The target was Translation elongation factor EFTu/EF1A C-terminal domain-containing protein from Microbispora, possibly a single domain of it.

Target sequence: MVAMTVRAKALITLYPPDKGGLTHELPFRTQSLVICAHTAREGRELDRPFQAAITADDEEPLVPGERLHVVTIATNDDDAADYLRPGLRFRLWCGHDVGNGIVSRRVI

Starting nanobody (VHH), numbered sequentially along the chain like the target: QVQLQESGGGLVQAGGSLRLSCAASEHTFSSTFMGWFRQAPGKEREFVAAINRSGGSTYYADSVKGRFTISRDNAKRTQYLQMSSLKPEDTAVYYCAAFDLLEPVRVSDLKVYWGQGTQVTVSS

Computed backbone of the complex, before any changes:
Amino acid sequence: MVAMTVRAKALITLYPPDKGGLTHELPFRTQSLVICAHTAREGRELDRPFQAAITADDEEPLVPGERLHVVTIATNDDDAADYLRPGLRFRLWCGHDVGNGIVSRRVI
Amino acid sequence: QVQLQESGGGLVQAGGSLRLSCAASEHTFSSTFMGWFRQAPGKEREFVAAINRSGGSTYYADSVKGRFTISRDNAKRTQYLQMSSLKPEDTAVYYCAAFDLLEPVRVSDLKVYWGQGTQVTVSS
Repeated sequence: MVAMTVRAKALITLYPPDKGGLTHELPFRTQSLVICAHTAREGRELDRPFQAAITADDEEPLVPGERLHVVTIATNDDDAADYLRPGLRFRLWCGHDVGNGIVSRRVI
Repeated sequence: QVQLQESGGGLVQAGGSLRLSCAASEHTFSSTFMGWFRQAPGKEREFVAAINRSGGSTYYADSVKGRFTISRDNAKRTQYLQMSSLKPEDTAVYYCAAFDLLEPVRVSDLKVYWGQGTQVTVSS
């Protein structure tokens, strides 16, 4: 098992199906999603996709809709730390955009 | 043009209370979530609390649960952070924030609108 090198807590939602989201729940431990991080450096918008695992802190399924989920993001992408800073936004993607979030803090 | 404006910061003794206010423009107050982050000297900014548009759901960092309460007044387009049982570790600049999580309508909606910050200093 490859150790995960970057961890962060975040708040996420999954879009409802009528807004283009999934028509099913995700397991509370979802092993592979693409996170498309947004950041600005020197006035330039930057997107950075990376693979990550997402674990719901309450161990409940991740449900499309208005429910906010508190999650831990884990990735072995060494560069992801710059894109998982508190307050940064990101999209969730698994074949299409399925949700978004905001980083609440890094896990040290 | 100022979208968010904090007030209510100051110096308080440990164990004391403060209420922070954040006045928002009509557009910014319509965000799916409003909340607070804080940044202590030499540390990264960290999430403190958030409240959804209806006021029905609130979210707190573990370090402040049971001590801080977030609320909103829609008529005044203002959100509040009531801080109680303050500790020296709560000393930081507190930033009001607004952000959308339920749906993207544009790439710019993935941004966070920030206030200018208000200093809270808790002396021992």

All structures, and all judgments of whether binding rose, fell or held, were computed rather than measured.

In trial 1, when the starting nanobody received tyrosine in place of Phe99 and serines in place of Leu101, Pro104 and Val107, predicted binding improved. All four lay in CDR3. Tyr99 kept the contact with target Ile102 and added target Arg89, while Ser104 and Ser107 hydrogen-bonded to target Asp97 and Arg91. Ser101 gave up leucine's packing around target Thr13. Hydroxyls plausibly suited these charged neighbours, though no substitution could be credited alone. This variant became the parent.

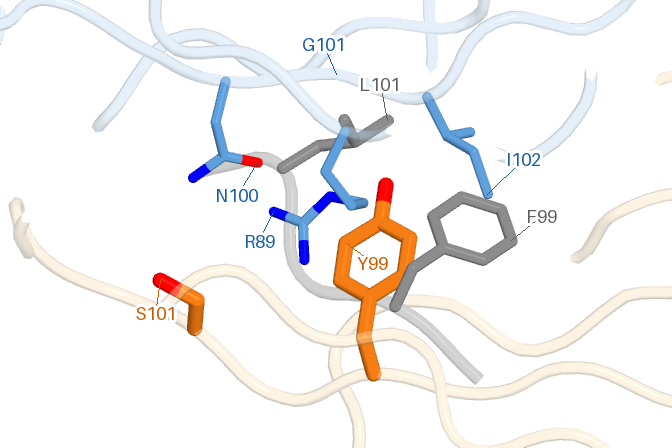
Serine in place of Leu101 and tyrosine in place of Phe99 near target Arg89, Asn100 and Ile102, with the old binder laid onto the new pose (old side chains gray, new orange, target residues blue). In every panel, a dashed line is a polar contact in that particular model; the discussion ignores those that don't recur across predictions.

In trial 2, aspartate in place of Tyr99 with tyrosine in place of Ser108 was a large predicted loss for binding. No reliable pose emerged. Ser108 had only grazed the target, whereas Tyr99 had rested on target Arg89 and Ile102, so trading that ring for a small charged group was the likelier cause.

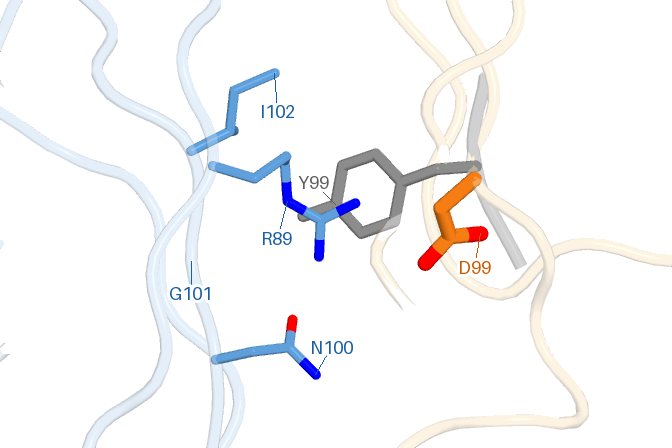
Aspartate in place of Tyr99, with target Arg89, Asn100 and Ile102.

Trial 3 compared asparagine in place of Leu102 and valine in place of Ser107 with the parent, and the prediction was about a tie. Binder position 102 was marginal with either residue. Val107 lost the hydrogen bond to target Arg91 but packed against target Ala37 as well as His38, perhaps an even exchange. The parent was kept.

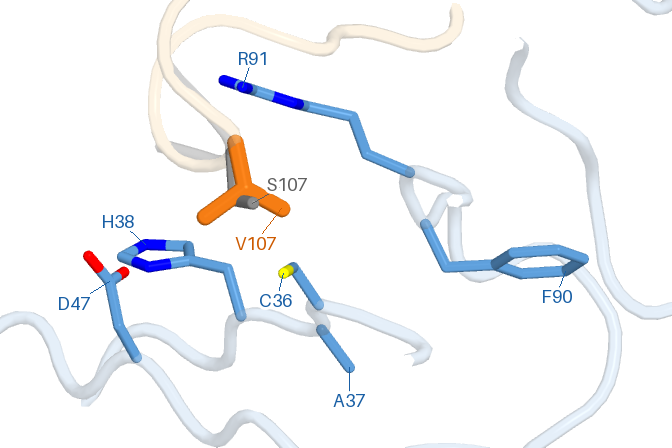
Valine in place of Ser107, with target Ala37, His38 and Arg91.

With leucine in place of Phe33 and aspartate in place of Arg106, trial 4 weakened predicted binding. In CDR1, Leu33 touched target Leu68 instead of Ile102, and binder Tyr59 lost its hold on Leu68. Asp106 made no lasting contact, though arginine had made little. The smaller side chain at 33 may have filled the hydrophobic patch less well.

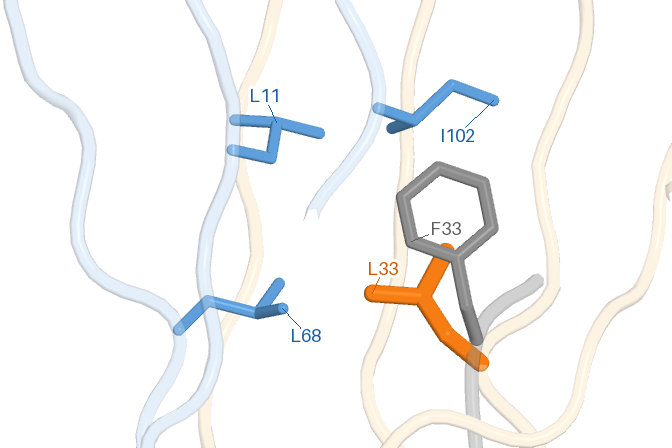
Leucine in place of Phe33, with target Leu11, Leu68 and Ile102.

In trial 5, valine in place of Ile51, arginine in place of Ser57, and tryptophans in place of Tyr59 and Leu110 were a heavy loss for computed binding. In CDR2, Arg57 gave up a hydrogen bond to the backbone of target Leu68 and sat near target Arg67, where like charges probably repelled. Trp59 lost target Leu11 and Val70, and Val51 had no stable contact. Trp110 added target His38, evidently without compensating.

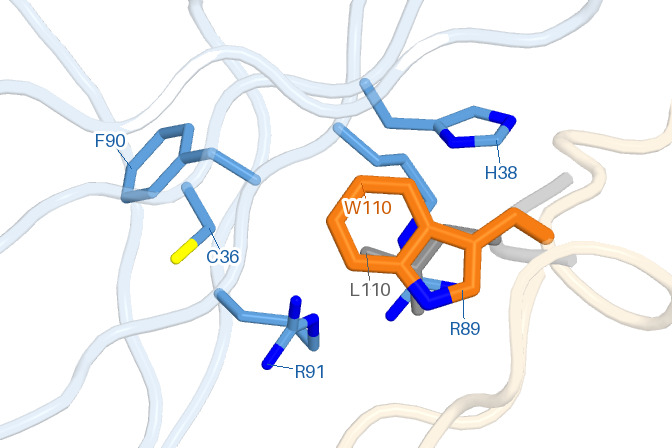
Tryptophan in place of Leu110, with target His38, Arg89, Phe90 and Arg91.

Trial 6 set tyrosine in place of Arg53 and methionine in place of Ser107 against the parent, and the predicted advantage went to the variant. Position 53 only brushed target Glu66, before and after. Met107 replaced serine's hydrogen bond to target Arg91 with packing across target Cys36, His38, Asp47 and Arg91, and its backbone bonded to His38. Its long, flexible side chain was the likelier source of the gain. This variant became the parent.

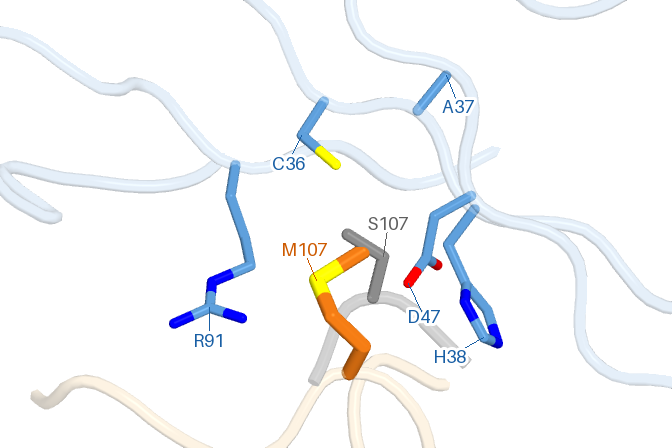
Methionine in place of Ser107, with target Cys36, His38, Asp47 and Arg91.

When trial 7 introduced methionine in place of Ser57 and proline in place of Glu103, predicted binding fell sharply. Met57 lay against target Arg67 and lost the hydrogen bond to target Leu68. Pro103 packed on target Tyr15 and Lys19 but could not keep glutamate's salt bridge to the lysine. Either polar loss could have mattered.

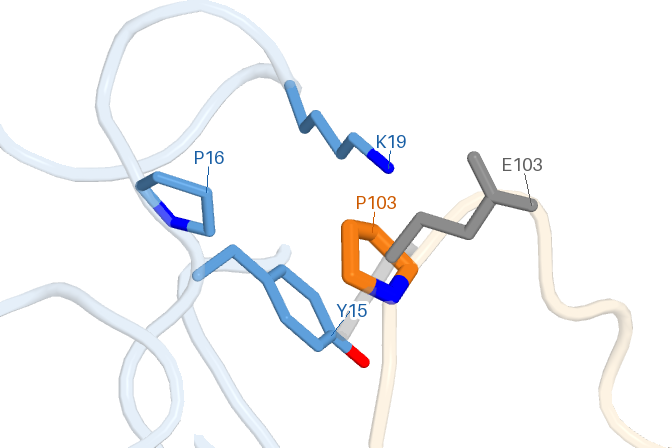
Proline in place of Glu103, with target Tyr15, Pro16 and Lys19.

In trial 8, glycine in place of Ser54, tyrosine in place of Glu103, and aspartates in place of Ser108 and Leu110 were a major predicted loss. Gly54 dropped the hydrogen bonds to target Glu66, and Tyr103 the salt bridge to target Lys19. Asp108 found no steady partner. Asp110 hardly reached the surface that leucine had covered at target Arg89, Phe90 and Arg91, suggesting that opposite charge was no substitute for packing there.

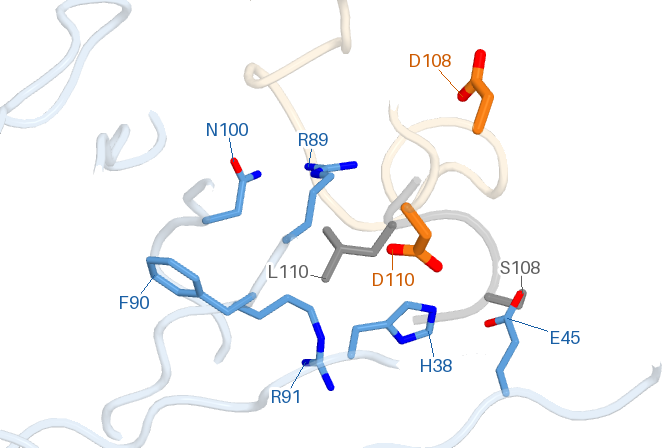
Aspartates in place of Leu110 and Ser108, with target His38, Glu45, Arg89, Phe90 and Arg91.

Trial 9 tested phenylalanine in place of Tyr99, leucines in place of Ser101 and Met107, and proline in place of Ser104, and the prediction strongly favored the parent. Phe99 lost target Arg89, Pro104 the bond to target Asp97, and Leu107 both target Cys36 and the backbone bond to His38. Leu101 regained packing around target Thr13, but binder Phe33 left target Ile102 and binder Asn52 left target Glu66 and Leu68, hinting at a shifted fit.

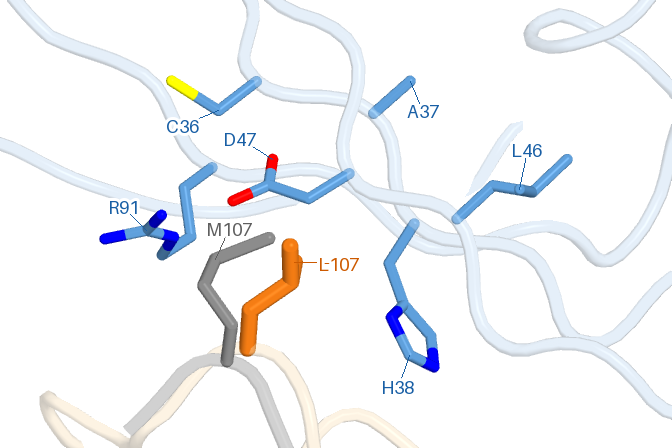
Leucine in place of Met107, with target Cys36, Ala37, His38, Asp47 and Arg91.

With lysine in place of Tyr59 and tyrosine in place of Ser104, trial 10 left predicted binding essentially unchanged. Lys59 still packed on target Leu11 and Val70 and added Leu68, presumably through its long hydrocarbon stem. Tyr104 lost target Tyr15 but kept a hydrogen bond to target Asp97. The main interactions survived, and the parent stayed.

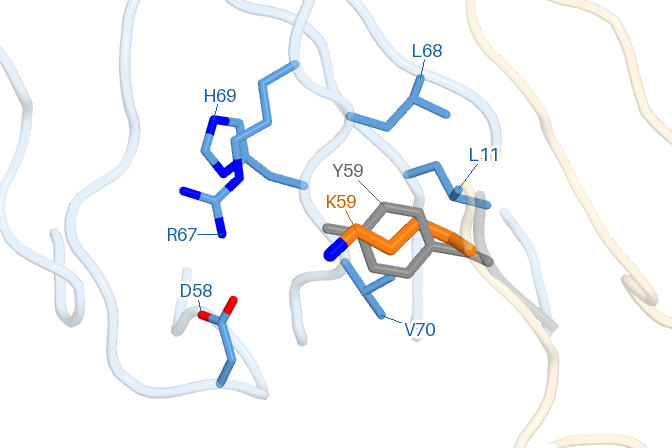
Lysine in place of Tyr59, with target Leu11, Leu68 and Val70.

In trial 11, methionine in place of Ser57 with glutamine in place of Leu110 was a large loss for modelled binding. Met57 again traded target Leu68 for Arg67, and binder Asn52 lost its contacts. The more polar Gln110 stayed against target Arg89 and Arg91 but left Phe90. A second setback with Met57 cast suspicion on it without isolating it.

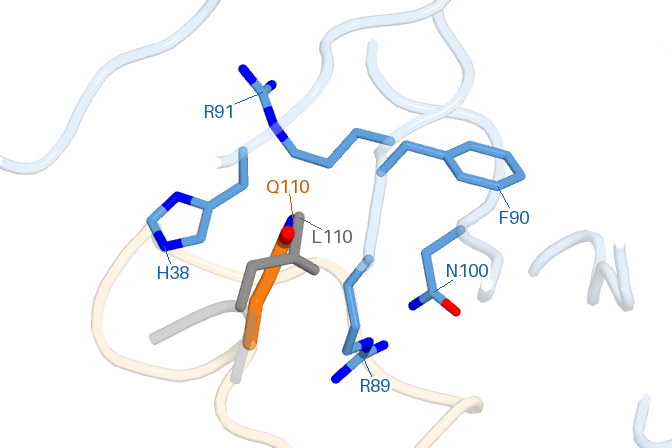
Glutamine in place of Leu110, with target Arg89, Phe90 and Arg91.

Trial 12 weighed phenylalanine in place of Tyr99 and valine in place of Met107 against the parent, and the computed advantage lay with the parent. Phe99 kept target Arg89 and Ile102 and added Leu68. Val107 picked up target Ala37 and Phe90 but lost Cys36, Asp47 and the backbone bond to His38, consistent with a need for methionine's reach.

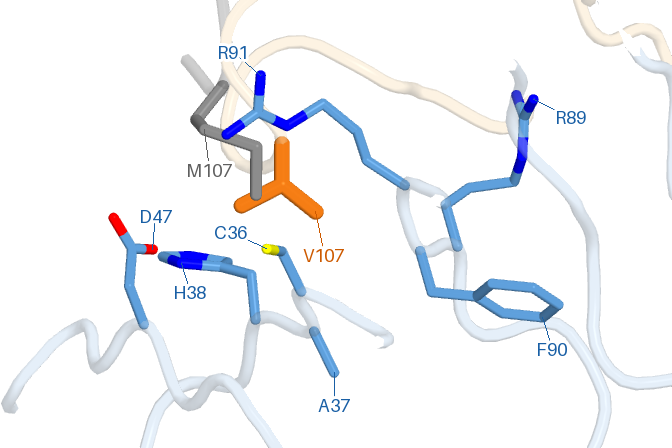
Valine in place of Met107, with target Cys36, Ala37, His38, Asp47 and Phe90.

When trial 13 put leucine in place of Ser101 and isoleucine in place of Met107, predicted binding was greatly weakened. Leu101 lost serine's backbone hydrogen bond to target Asn100 and barely met the surface. Ile107 retained only target Arg91, and binder Ser104 came away from target Tyr15 and Asp97. The branched side chains seemed to have unseated this stretch of CDR3.

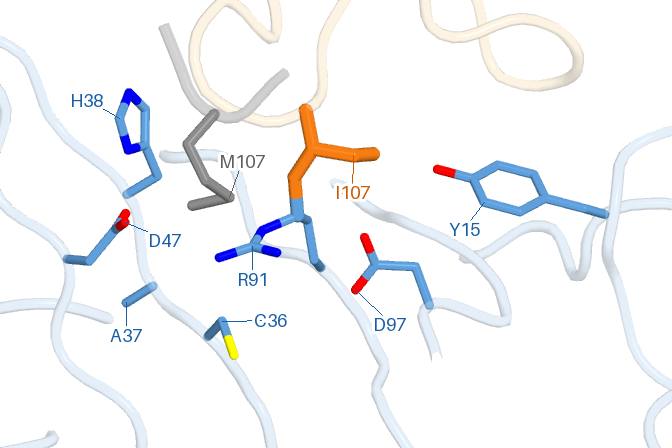
Isoleucine in place of Met107, with target Tyr15, Cys36, His38, Arg91 and Asp97.

In trial 14, glutamate in place of Tyr99, valines in place of Ser101 and Leu102, and tyrosine in place of Val105 were a severe predicted loss. The complex could not be modelled with confidence, so there were no new contacts to explain it. As in trial 2, an acid had replaced the ring lying on target Arg89 and Ile102.

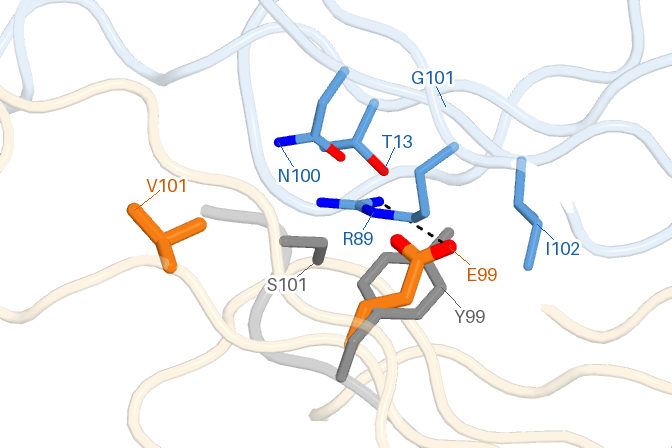
Glutamate in place of Tyr99 and valine in place of Ser101, with target Thr13, Arg89, Asn100 and Ile102.

Trial 15 compared leucines in place of Phe33 and Ile51, arginine in place of Tyr99 and asparagine in place of Ser104 with the parent, which was predicted to bind far better. The variant had no trustworthy pose. Both rings replaced had packed on target Ile102, and an arginine at 99 might also have been repelled by target Arg89.

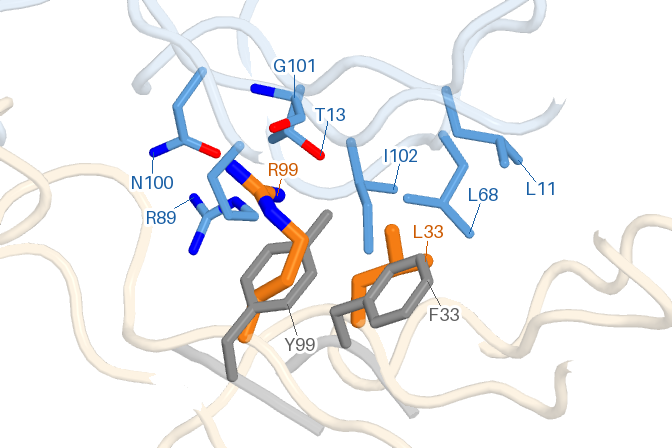
Arginine in place of Tyr99 and leucine in place of Phe33 near target Leu68, Arg89 and Ile102, with the variant laid onto the parent's pose.

With tryptophan in place of Phe33 and threonine in place of Asn52, trial 16 lowered predicted binding steeply. Trp33 kept target Leu68 but exchanged Ile102 for Leu11. Thr52 still hydrogen-bonded to target Glu66, though no longer to its backbone. Binder Ser101 and Met107 lost their backbone bonds to the target, so the larger ring may have displaced CDR3.

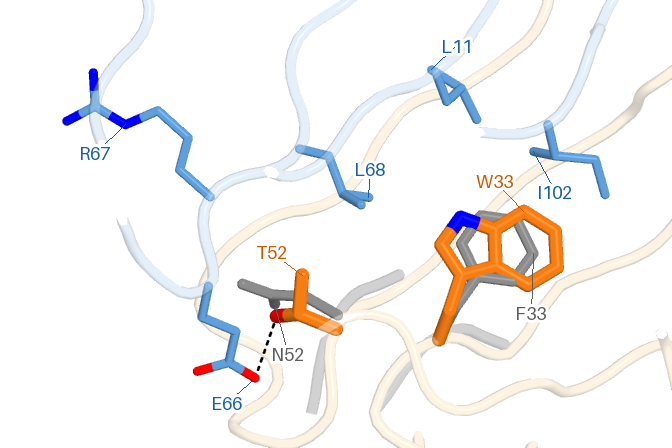
Tryptophan in place of Phe33 and threonine in place of Asn52, with target Leu11, Glu66, Leu68 and Ile102.

In trial 17, tryptophan in place of Ser57 with threonine in place of Tyr99 was a large computed loss. No dependable pose was found. The pair removed both the small residue bonded to target Leu68 and the ring on target Ile102, and either might have sufficed.

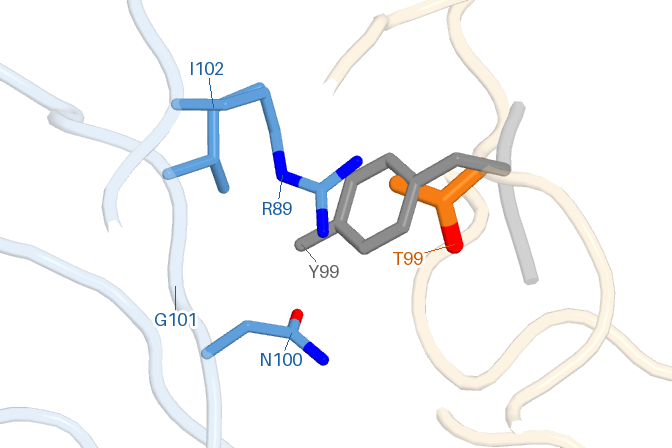
Threonine in place of Tyr99, with target Arg89, Asn100 and Ile102.

Trial 18 set phenylalanine in place of Tyr99 and leucine in place of Ser101 against the parent, and the parent held a wide predicted advantage. Phe99 lost target Arg89. Leu101 packed on target Thr13, Asn100 and Gly101, but binder Phe33, Phe37 and Asn52 all lost contacts. As in trial 9, local packing apparently came at the expense of the wider fit.

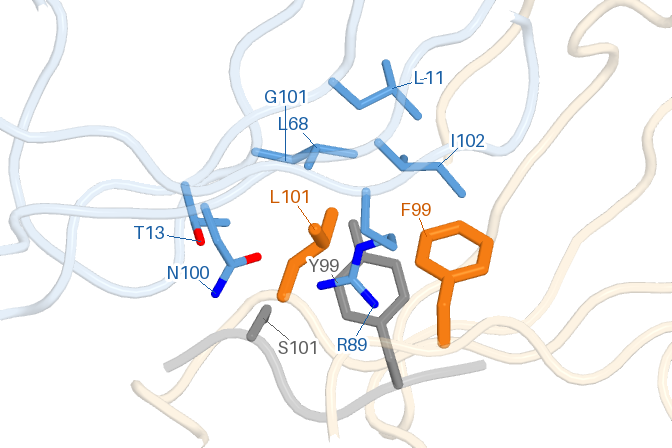
Leucine in place of Ser101 and phenylalanine in place of Tyr99, with target Thr13, Arg89, Asn100, Gly101 and Ile102.

When trial 19 introduced histidine in place of Tyr53, tryptophan in place of Tyr99, methionine in place of Glu103 and phenylalanine in place of Leu110, predicted binding was much weaker. His53 remained peripheral and Trp99 kept tyrosine's partners. Met103 forfeited the salt bridge to target Lys19, Phe110 exchanged target Phe90 for Asn100, and framework Phe37 left target Pro86 and Gly87. The bulkier rings may have pushed the binder out of position.

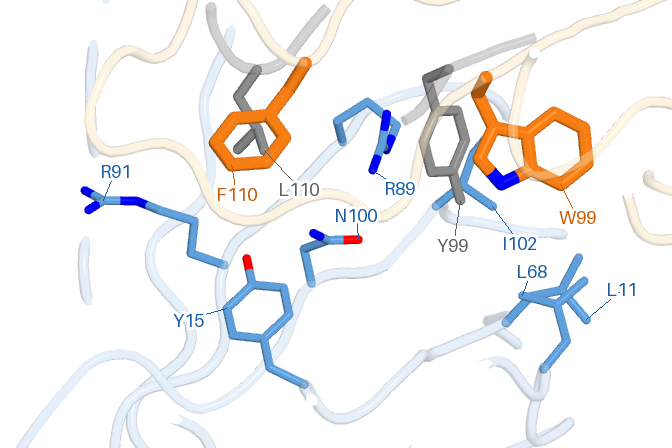
Phenylalanine in place of Leu110 and tryptophan in place of Tyr99, with target Arg89, Arg91, Asn100 and Ile102.

The best design was the trial 6 variant, carrying Tyr53, Tyr99, Ser101, Ser104 and Met107. It had a confidently modelled interface and was predicted to bind far better than the starting nanobody.

Final sequence: QVQLQESGGGLVQAGGSLRLSCAASEHTFSSTFMGWFRQAPGKEREFVAAINYSGGSTYYADSVKGRFTISRDNAKRTQYLQMSSLKPEDTAVYYCAAYDSLESVRMSDLKVYWGQGTQVTVSS

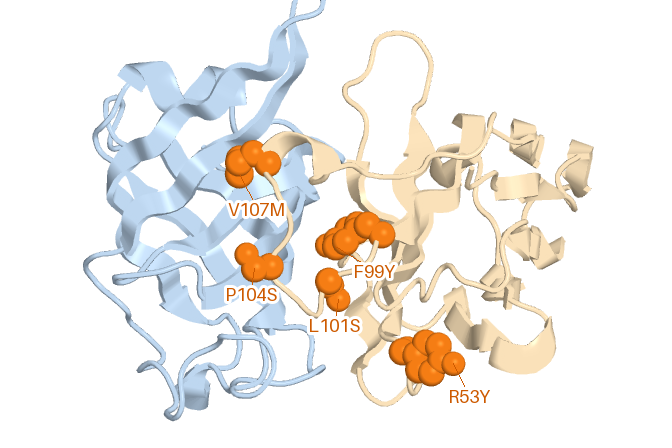
The whole final complex, with the target pale blue, the binder pale orange and side chains differing from the start as orange spheres.

Although substitutions were never tested singly, the predictions favored a consistent pattern. CDR3 did best with tyrosine at 99 on target Arg89 and Ile102, leucine at 110 on target Arg89, Phe90 and Arg91, and methionine at 107 reaching target Cys36, His38 and Asp47. Its preferred polar residues were a small serine at 101 beside target Asn100, glutamate at 103 for target Lys19, and a hydroxyl at 104 for target Asp97. Outside CDR3, Phe33 covered target Leu68 and Ile102, and Asn52, Ser54 and Ser57 bonded to the target loop at Glu66 and Leu68. Position 59 accepted tyrosine or lysine against target Leu11 and Val70, while the unvaried framework residues Phe37, Glu44, Phe47 and Trp114 completed the interface.

The predictions disfavored variants with a non-aromatic residue at 99, a larger residue at 57 or 101, a branched replacement for Met107, or any tested replacement of Phe33, Glu103 or Leu110.